The target is UPF0102 protein DCC59_15095, from Chloroflexota.

Target sequence: MMKHNQRIGAWGEETAAAWLAERGFEIAARNVRTPYGEIDIVAKANGVFYFVEVKTLTAPKTFLPEHQITARKREHMLNAAAHYAAEHEVDRWQVDAISVEGKPGGTPVILRFENIQ

Starting minibinder sequence: VKLTPAQRRAASAARFLRRRAREVGIPPRVRHRRGSTEIRIRVSSEEFDRLFALVLEYRELAAAQ

This is the structural model for those sequences.
């Protein structure tokens, strides 16, 4: 079965997807692979596609570099989004990041960074 | 009106981000409504790196409490 860290990440992604759906977004795909990396959530609303990176922030003991979205990671996210958009003939799109703060069973705090391009 | 713990955390995070972003010269584009557990942030790519670092800073400070 999934390891603890994988379950926390899966919870964060499910939480972000549910949060988007509650706000009228259609979840078109999840965990989409591209030559530039994986896109966590592909959502759409009002003719716009939203390529979403999800970060789950639980109670940390030590802050580590993997908690950051570096400039190189962001570049990979943008390239993956552009690749998907070209393949699927998507005209209007943006890249967002969603931070899910909390743990399974609790009410999370959601931070949405809009259009991080 | 009394806020839930999550609503209080969101309000505290939003206040922290607005203050710290202003202090470091990032235009404040943080949106948060009282009673919400959601914070919406509009940024440029350069500002995103710095703002996300402030989110991690907030969590570190909050965890120390």
């Amino acid at each position: 079965m999934m390891k603890h860290n994988q379950r926390i990440g899966a919870w964060g992604e499910e939480t972000a997807a549910a949060w988007l759906a509650e706000r009228g977004f259609e979840i078109a795909a999840r965990n989409v692979r591209t030559p530039y990396g994986e896109i966590d959530i592909v959502a759409k609303a009002n003719g716009v596609f939203y390529f979403v990176e999800v970060k789950t922030l639980t109670a940390p003991k030590t802050f580590l570099p993997e908690h950051q979205i570096t400039a190189r990671k962001r570049e990979h996210m943008l390239n993956a989004a552009a690749h998907y958009a070209a393949e699927h003939e998507v005209d209007r799109w943006q890249v967002d990041a969603i931070s899910v703060e909390g743990k399974p069973g609790g009410t999370p705090v959601i931070l949405r960074f809009e259009n991080i391009q | 009106v009394k806020l839930t713990p999550a609503q209080r955390r969101a309000a505290s995070a939003a206040r922290f981000l607005r203050r710290r972003a202003r202090e470091v010269g990032i235009p404040p584009r943080v949106r948060h409504r009282r009673g919400s557990t959601e914070i919406r942030i509009r940024v440029s790519s350069e500002e995103f790196d710095r703002l996300f670092a402030l989110v991690l800073e907030y969590r570190e400070l909050a965890a120390a409490q």

Every structure and binding effect described here is computed rather than measured.

What does I41→R + L56→V do to the starting binder? Its strand residue I41 pairs with the backbone of target R112 and E114 and touches F113, while its L56, in helix 2, meets target L57.

Result: The pair is predicted to be very harmful, and the starting design remains the incumbent. No reliable bound arrangement emerges. Placing a charge against a hydrophobic surface is a plausible cause, though neither mutation is tested alone.

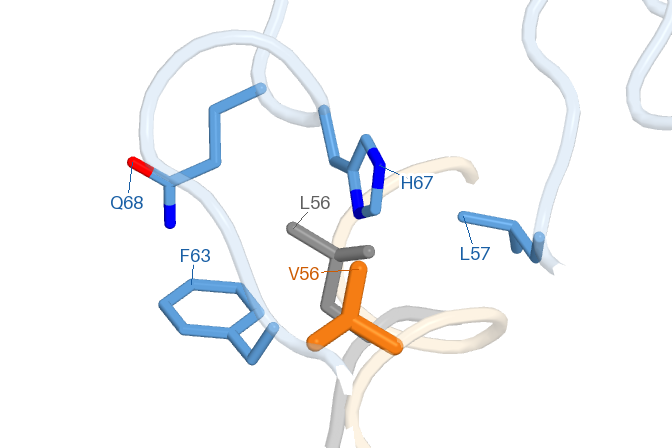
L56→V near target L57, F63, H67 and Q68, with the old side chain gray, the new one orange and target residues blue. In every panel, a dashed line is a polar contact in that particular model; the text counts only contacts that most of the models share.

How does A13→H + S45→G fare? Binder A13, in helix 1, has no steady contact; S45, in helix 2, makes backbone hydrogen bonds to target R74 and Q117.

Result: This design is predicted to bind much more tightly and becomes the incumbent. H13 reaches target T62, F63 and L111 and hydrogen-bonds to E101, while G45 keeps the bond to target Q117. Histidine may fill vacant space, and glycine may ease a close backbone approach.

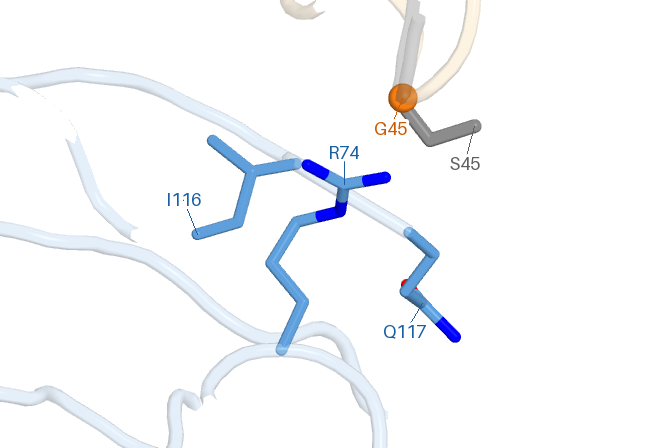
S45→G beside target R74, I116 and Q117.

What follows from S44→Q + F52→K? Binder loop residue S44 grazes target N115 and Q117, and F52, in helix 2, rests against target F63, Q68 and F113.

Result: The change is computed to be strongly unfavorable and is dropped. Q44 stays peripheral, and K52 retains only target Q68, suggesting that lost aromatic packing is costly.

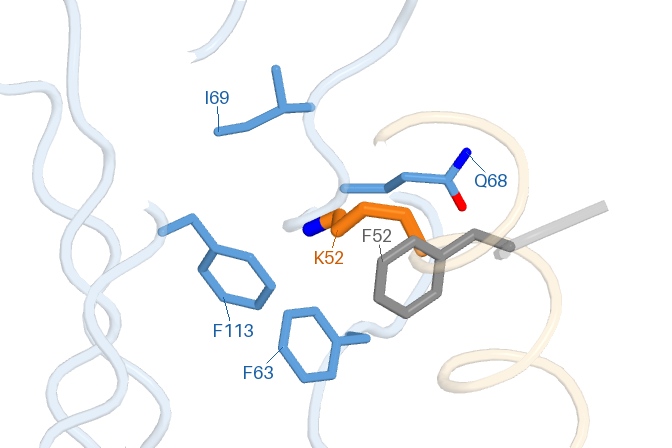
F52→K with target F63, Q68, I69 and F113.

What about A6→L + T37→W? Binder A6, in helix 1, touches target T107, and loop residue T37 bonds backbone to backbone with target I110.

Result: The variant is predicted to bind far more weakly and is discarded. It cannot be placed reliably, so crowding by the larger side chains is only a guess.

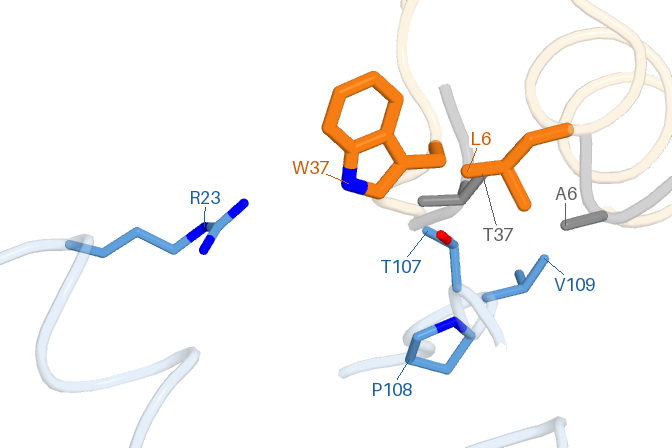
T37→W and A6→L near target R23, T107, P108 and V109.

How does the binder respond to R9→E + F48→D? Its R9, in helix 1, lies against target V109; its F48, in helix 2, meets target I69 and F113.

Result: These mutations are predicted to be very harmful, so the incumbent stands. The binder shifts, E9 sits near the like charge of target E101, and D48 merely brushes target R74 and Q117. Repulsion and lost hydrophobic contact probably both contribute.

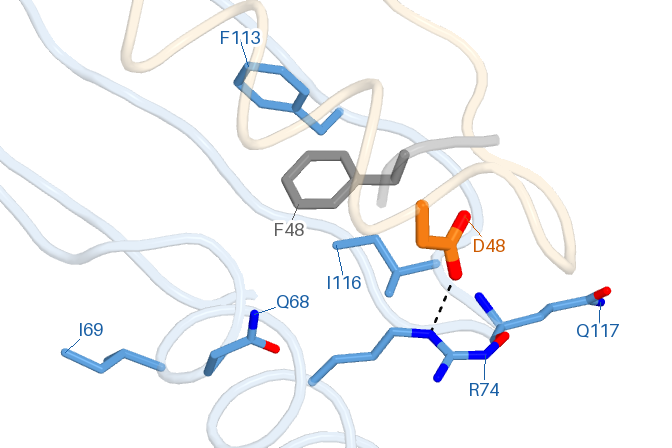
F48→D among target Q68, I69, R74, F113, I116 and Q117.

What happens with L17→Y + R59→W? Binder L17, in helix 1, touches target F63, and R59, in helix 2, touches target P65.

Result: Much weaker binding is predicted, and neither mutation is kept. Y17 meets target L111 and W59 meets target L57, P60 and E101, but binder H13 loses packing against target F63 and E101. The contacts alone do not explain so large a loss.

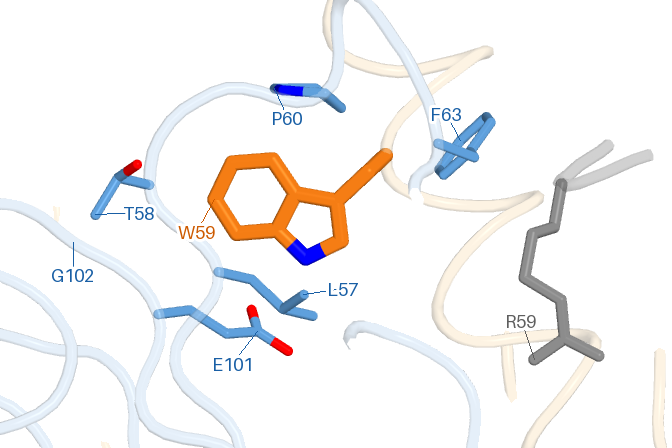
R59→W, with the old binder laid onto the new pose, near target L57, T58, P60, F63, E101 and G102.

Does I41→F + F48→M make a difference? Both binder residues touch target F113; I41 also pairs with the target strand, and F48 reaches target I69.

Result: Computed to be strongly unfavorable, the pair is rejected. No dependable complex is found. Both replacements are hydrophobic, which suggests that shape matters as well as greasiness.

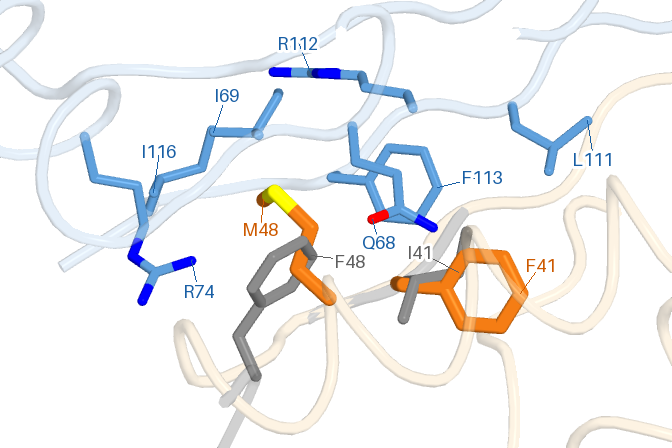
F48→M and I41→F with target Q68, I69, R74, L111, R112, F113 and I116.

What comes of I41→G + D49→M? Binder I41 leans on target F113, while D49, in helix 2, forms a salt bridge with target R74.

Result: This pair is also predicted to be very harmful and is dropped. Its placement is uncertain, but glycine removes a packing side chain and may loosen the binder's strand.

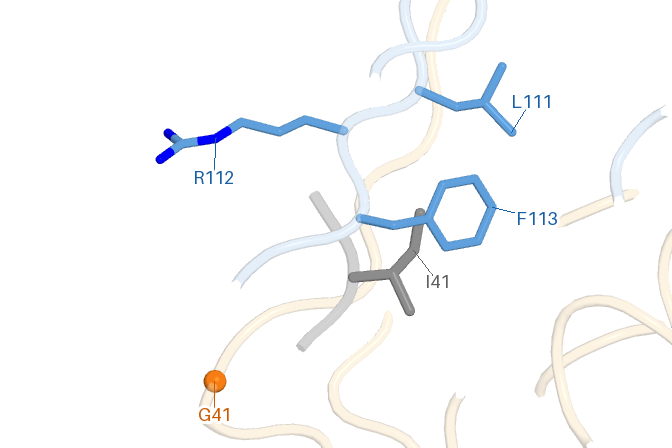
I41→G, with the variant laid onto the earlier design's pose, beside target L111, R112 and F113.

Where does R9→Y + E47→D lead? Binder R9 contacts target V109, and E47, in helix 2, has no steady partner.

Result: The mutations are predicted to be helpful and join the incumbent. Y9 keeps target V109 and hydrogen-bonds to E101, while D47 remains unengaged. The binder shifts, bringing its I41 against target L111 and its F48 against target A97, though its H13 loses some packing. Tyrosine, offering both a ring and a hydroxyl, is the likelier contributor.

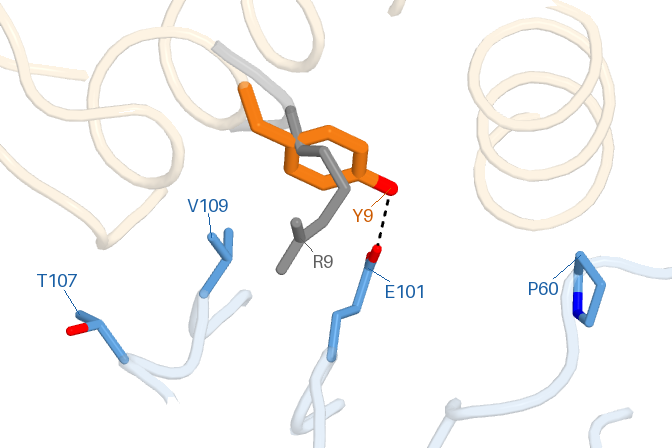
R9→Y near target P60, E101, T107 and V109.

What is the effect of E46→R + F52→Y? In binder helix 2, E46 skims target R74, and F52 nestles among target K55, Q68, I69 and F113.

Result: The change is predicted to be harmless but no advance, leaving the incumbent in place. R46 stays marginal. Y52 preserves most ring contacts and hydrogen-bonds to the backbone of target H67, so either aromatic residue seems to fit.

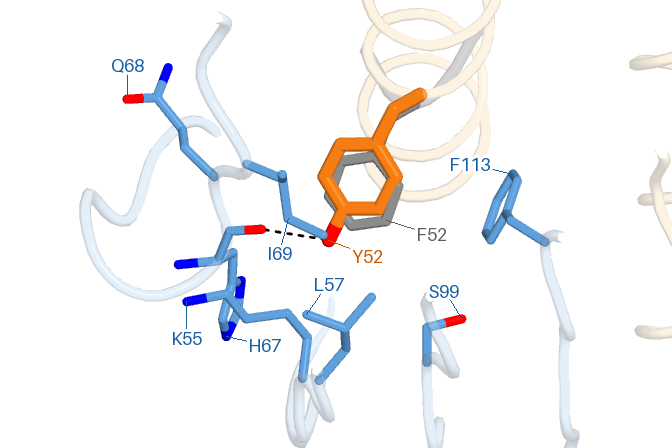
F52→Y among target K55, L57, H67, Q68, I69, S99 and F113.

How does E38→G + D49→G turn out? Binder strand residue E38 hydrogen-bonds to target W19 and forms a salt bridge with R23; binder D49 touches target A71 and bridges to R74.

Result: Tighter binding is predicted, and both glycines are carried forward. G38 only grazes target W19 and I110, and G49 has no steady contact. Elsewhere, binder F52 gains target S99 and binder E60 bonds to the backbone of target F63. The salt bridges appear dispensable, though the contacts do not clearly explain the gain.

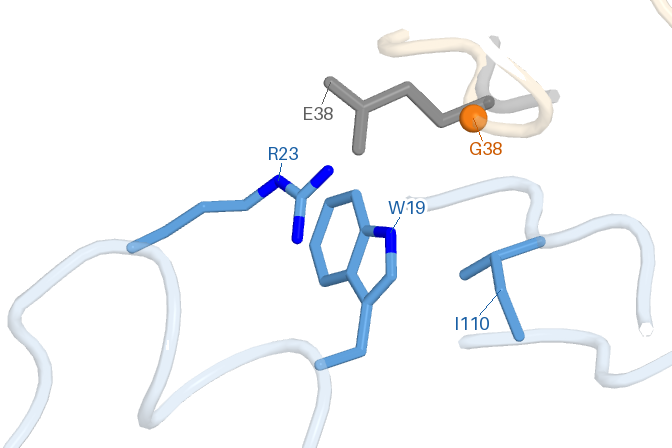
E38→G beside target W19, R23 and I110.

What does R42→K + E60→Q bring? Binder strand residue R42 forms a salt bridge with target E114; E60, in helix 2, touches target T62 and bonds to the F63 backbone.

Result: The pair is computed to be about neutral and is not adopted. K42 still touches target E114 and Q60 rests on target F63, without the former bridge or hydrogen bond. Those links may add little.

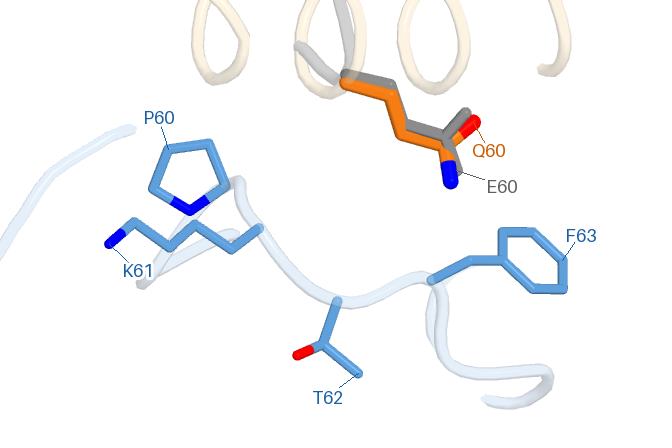
E60→Q with target P60, K61, T62 and F63.

And R42→V + E60→K, at the same binder positions facing target E114, T62 and F63?

Result: Predicted binding is essentially unchanged, as is the incumbent. V42 contacts target E114 and K60 contacts target F63. Tolerance of both charge removal and reversal suggests that neither charge is essential.

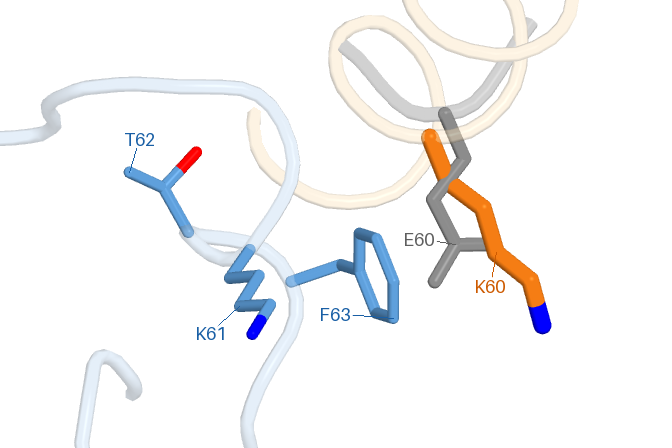
E60→K near target K61, T62 and F63.

How does Y9→S + F48→W compare? Binder Y9 engages target E101 and V109, while F48 sits among target I69, A97, F113 and I116.

Result: The variant is predicted to bind more weakly and is set aside. S9 scarcely reaches target V109. W48 gains target K55, T70 and R74 but loses I69, and binder F52 loses target Q68 and S99. The missing tyrosine, crowding by tryptophan, or both could be responsible.

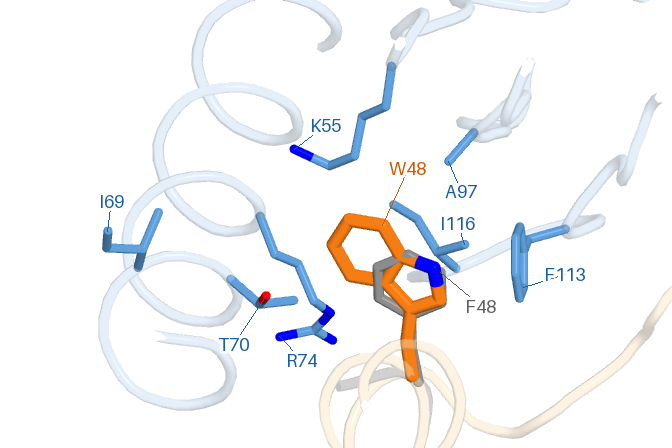
F48→W among target K55, I69, T70, R74, A97, F113 and I116.

What if the mutations are F48→M + F52→I? These binder rings share target I69 and F113, with F48 also reaching target A97 and I116, and F52 reaching target K55, Q68 and S99.

Result: The combination is computed to be highly unfavorable and is dropped. M48 holds only target F113 and I116, and I52 has no lasting contact. These side chains probably cannot fill the space that the rings occupy.

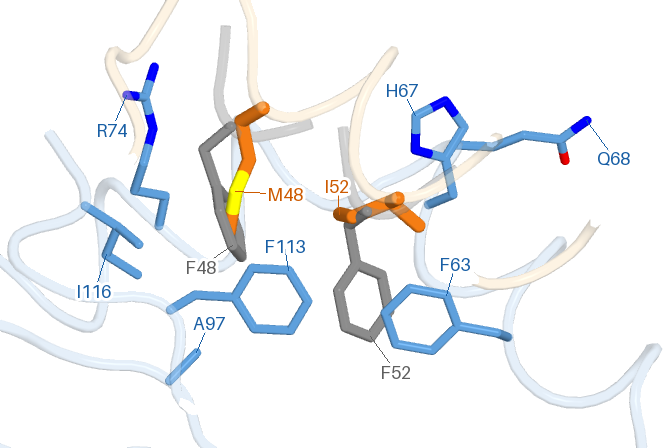
F52→I and F48→M with target F63, H67, Q68, R74, A97, F113 and I116.

What does a trial of Y9→I + G45→L show? Binder Y9 hydrogen-bonds to target E101 and touches V109; the binder backbone at G45 bonds to target R74 and Q117.

Result: Far weaker binding is predicted, so the incumbent stays. I9 keeps only target V109, and L45 presses against target R74, I116 and Q117. Both positions lose their hydrogen bonds, which nonpolar contact apparently fails to replace.

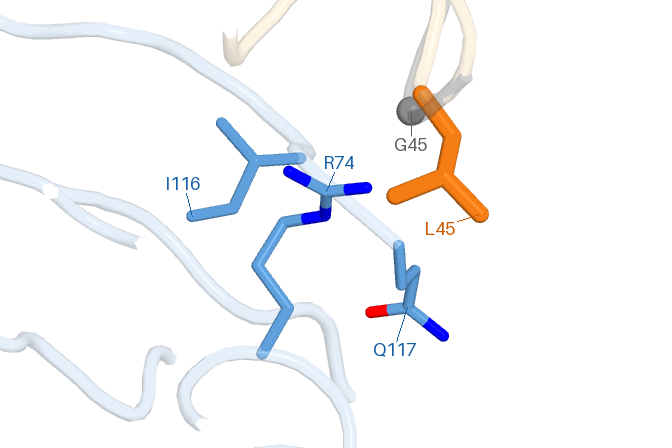
G45→L beside target R74, I116 and Q117.

How does R42→S + F52→D perform? Binder R42 pairs with the charge of target E114, and F52 contacts target K55, Q68, I69, S99 and F113.

Result: The pair is predicted to be harmful and is not kept. S42 hydrogen-bonds to target E114, while D52 forms a salt bridge with target K55 and bonds to the I69 backbone. Since position 42 tolerates other replacements, the lost ring is the likelier cost, perhaps partly offset by these polar contacts.

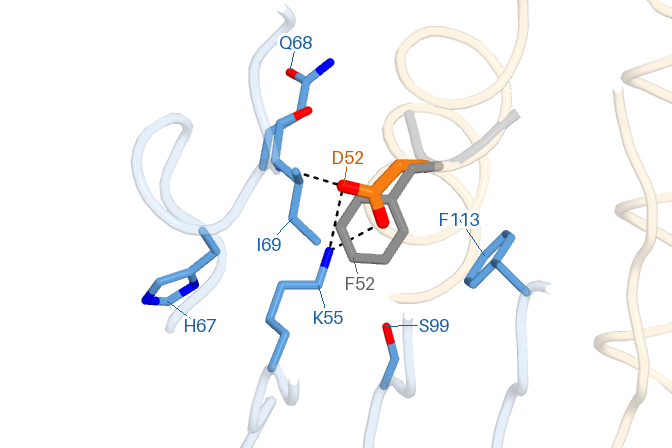
F52→D among target K55, H67, Q68, I69, S99 and F113.

What happens under L51→K + L56→V? In binder helix 2, L51 touches target F113, and L56 meets target L57, F63, H67 and Q68.

Result: The change is computed to be strongly unfavorable and is rejected. No trustworthy complex emerges. Lysine may suit the hydrophobic patch poorly, and valine is shorter and less helix-friendly than leucine, but their effects cannot be separated.

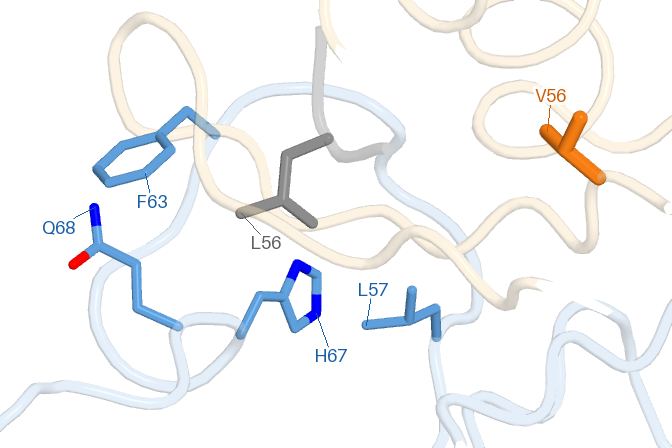
L56→V, with the variant laid onto the earlier design's pose, near target L57, F63, H67 and Q68.

The best design overall carries R9→Y + A13→H + E38→G + S45→G + E47→D + D49→G. It is predicted to bind much more tightly than the start, with a confidently modelled interface.

Final sequence: VKLTPAQRYAASHARFLRRRAREVGIPPRVRHRRGSTGIRIRVSGEDFGRLFALVLEYRELAAAQ

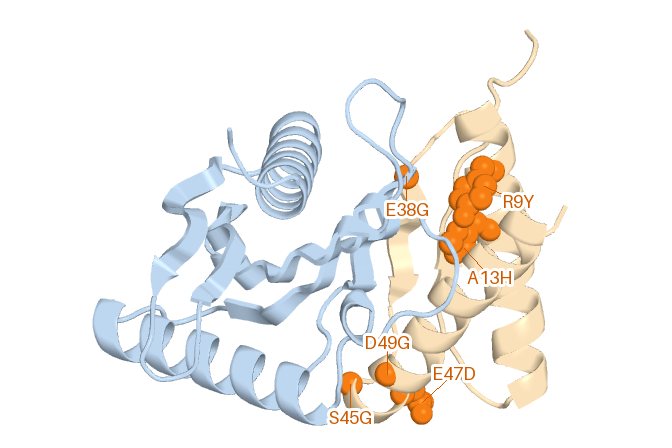
The whole final complex, with the target pale blue, the binder pale orange and side chains that differ from the start as orange spheres.

What does this target want from a binder? The predictions favor backbone pairing of binder T37, I39 and I41 with target I110, R112 and E114, plus a hydrophobic cluster of binder I41, F48, L51, F52 and V55 around target F113. On the binder, they favor isoleucine at 41, phenylalanine at 48, phenylalanine or tyrosine at 52, and leucines at 51 and 56. Around this core, the preferred design has Y9 and R59 engaging target E101, H13 against target L111, and a tiny G45 whose backbone bonds to target R74 and Q117.

Charges at binder positions 38, 42, 49 and 60 appear optional. The predictions argue against charging or reshaping the hydrophobic cluster, and against bulk at binder positions 6, 37 and 45, although each preference is inferred from paired mutations.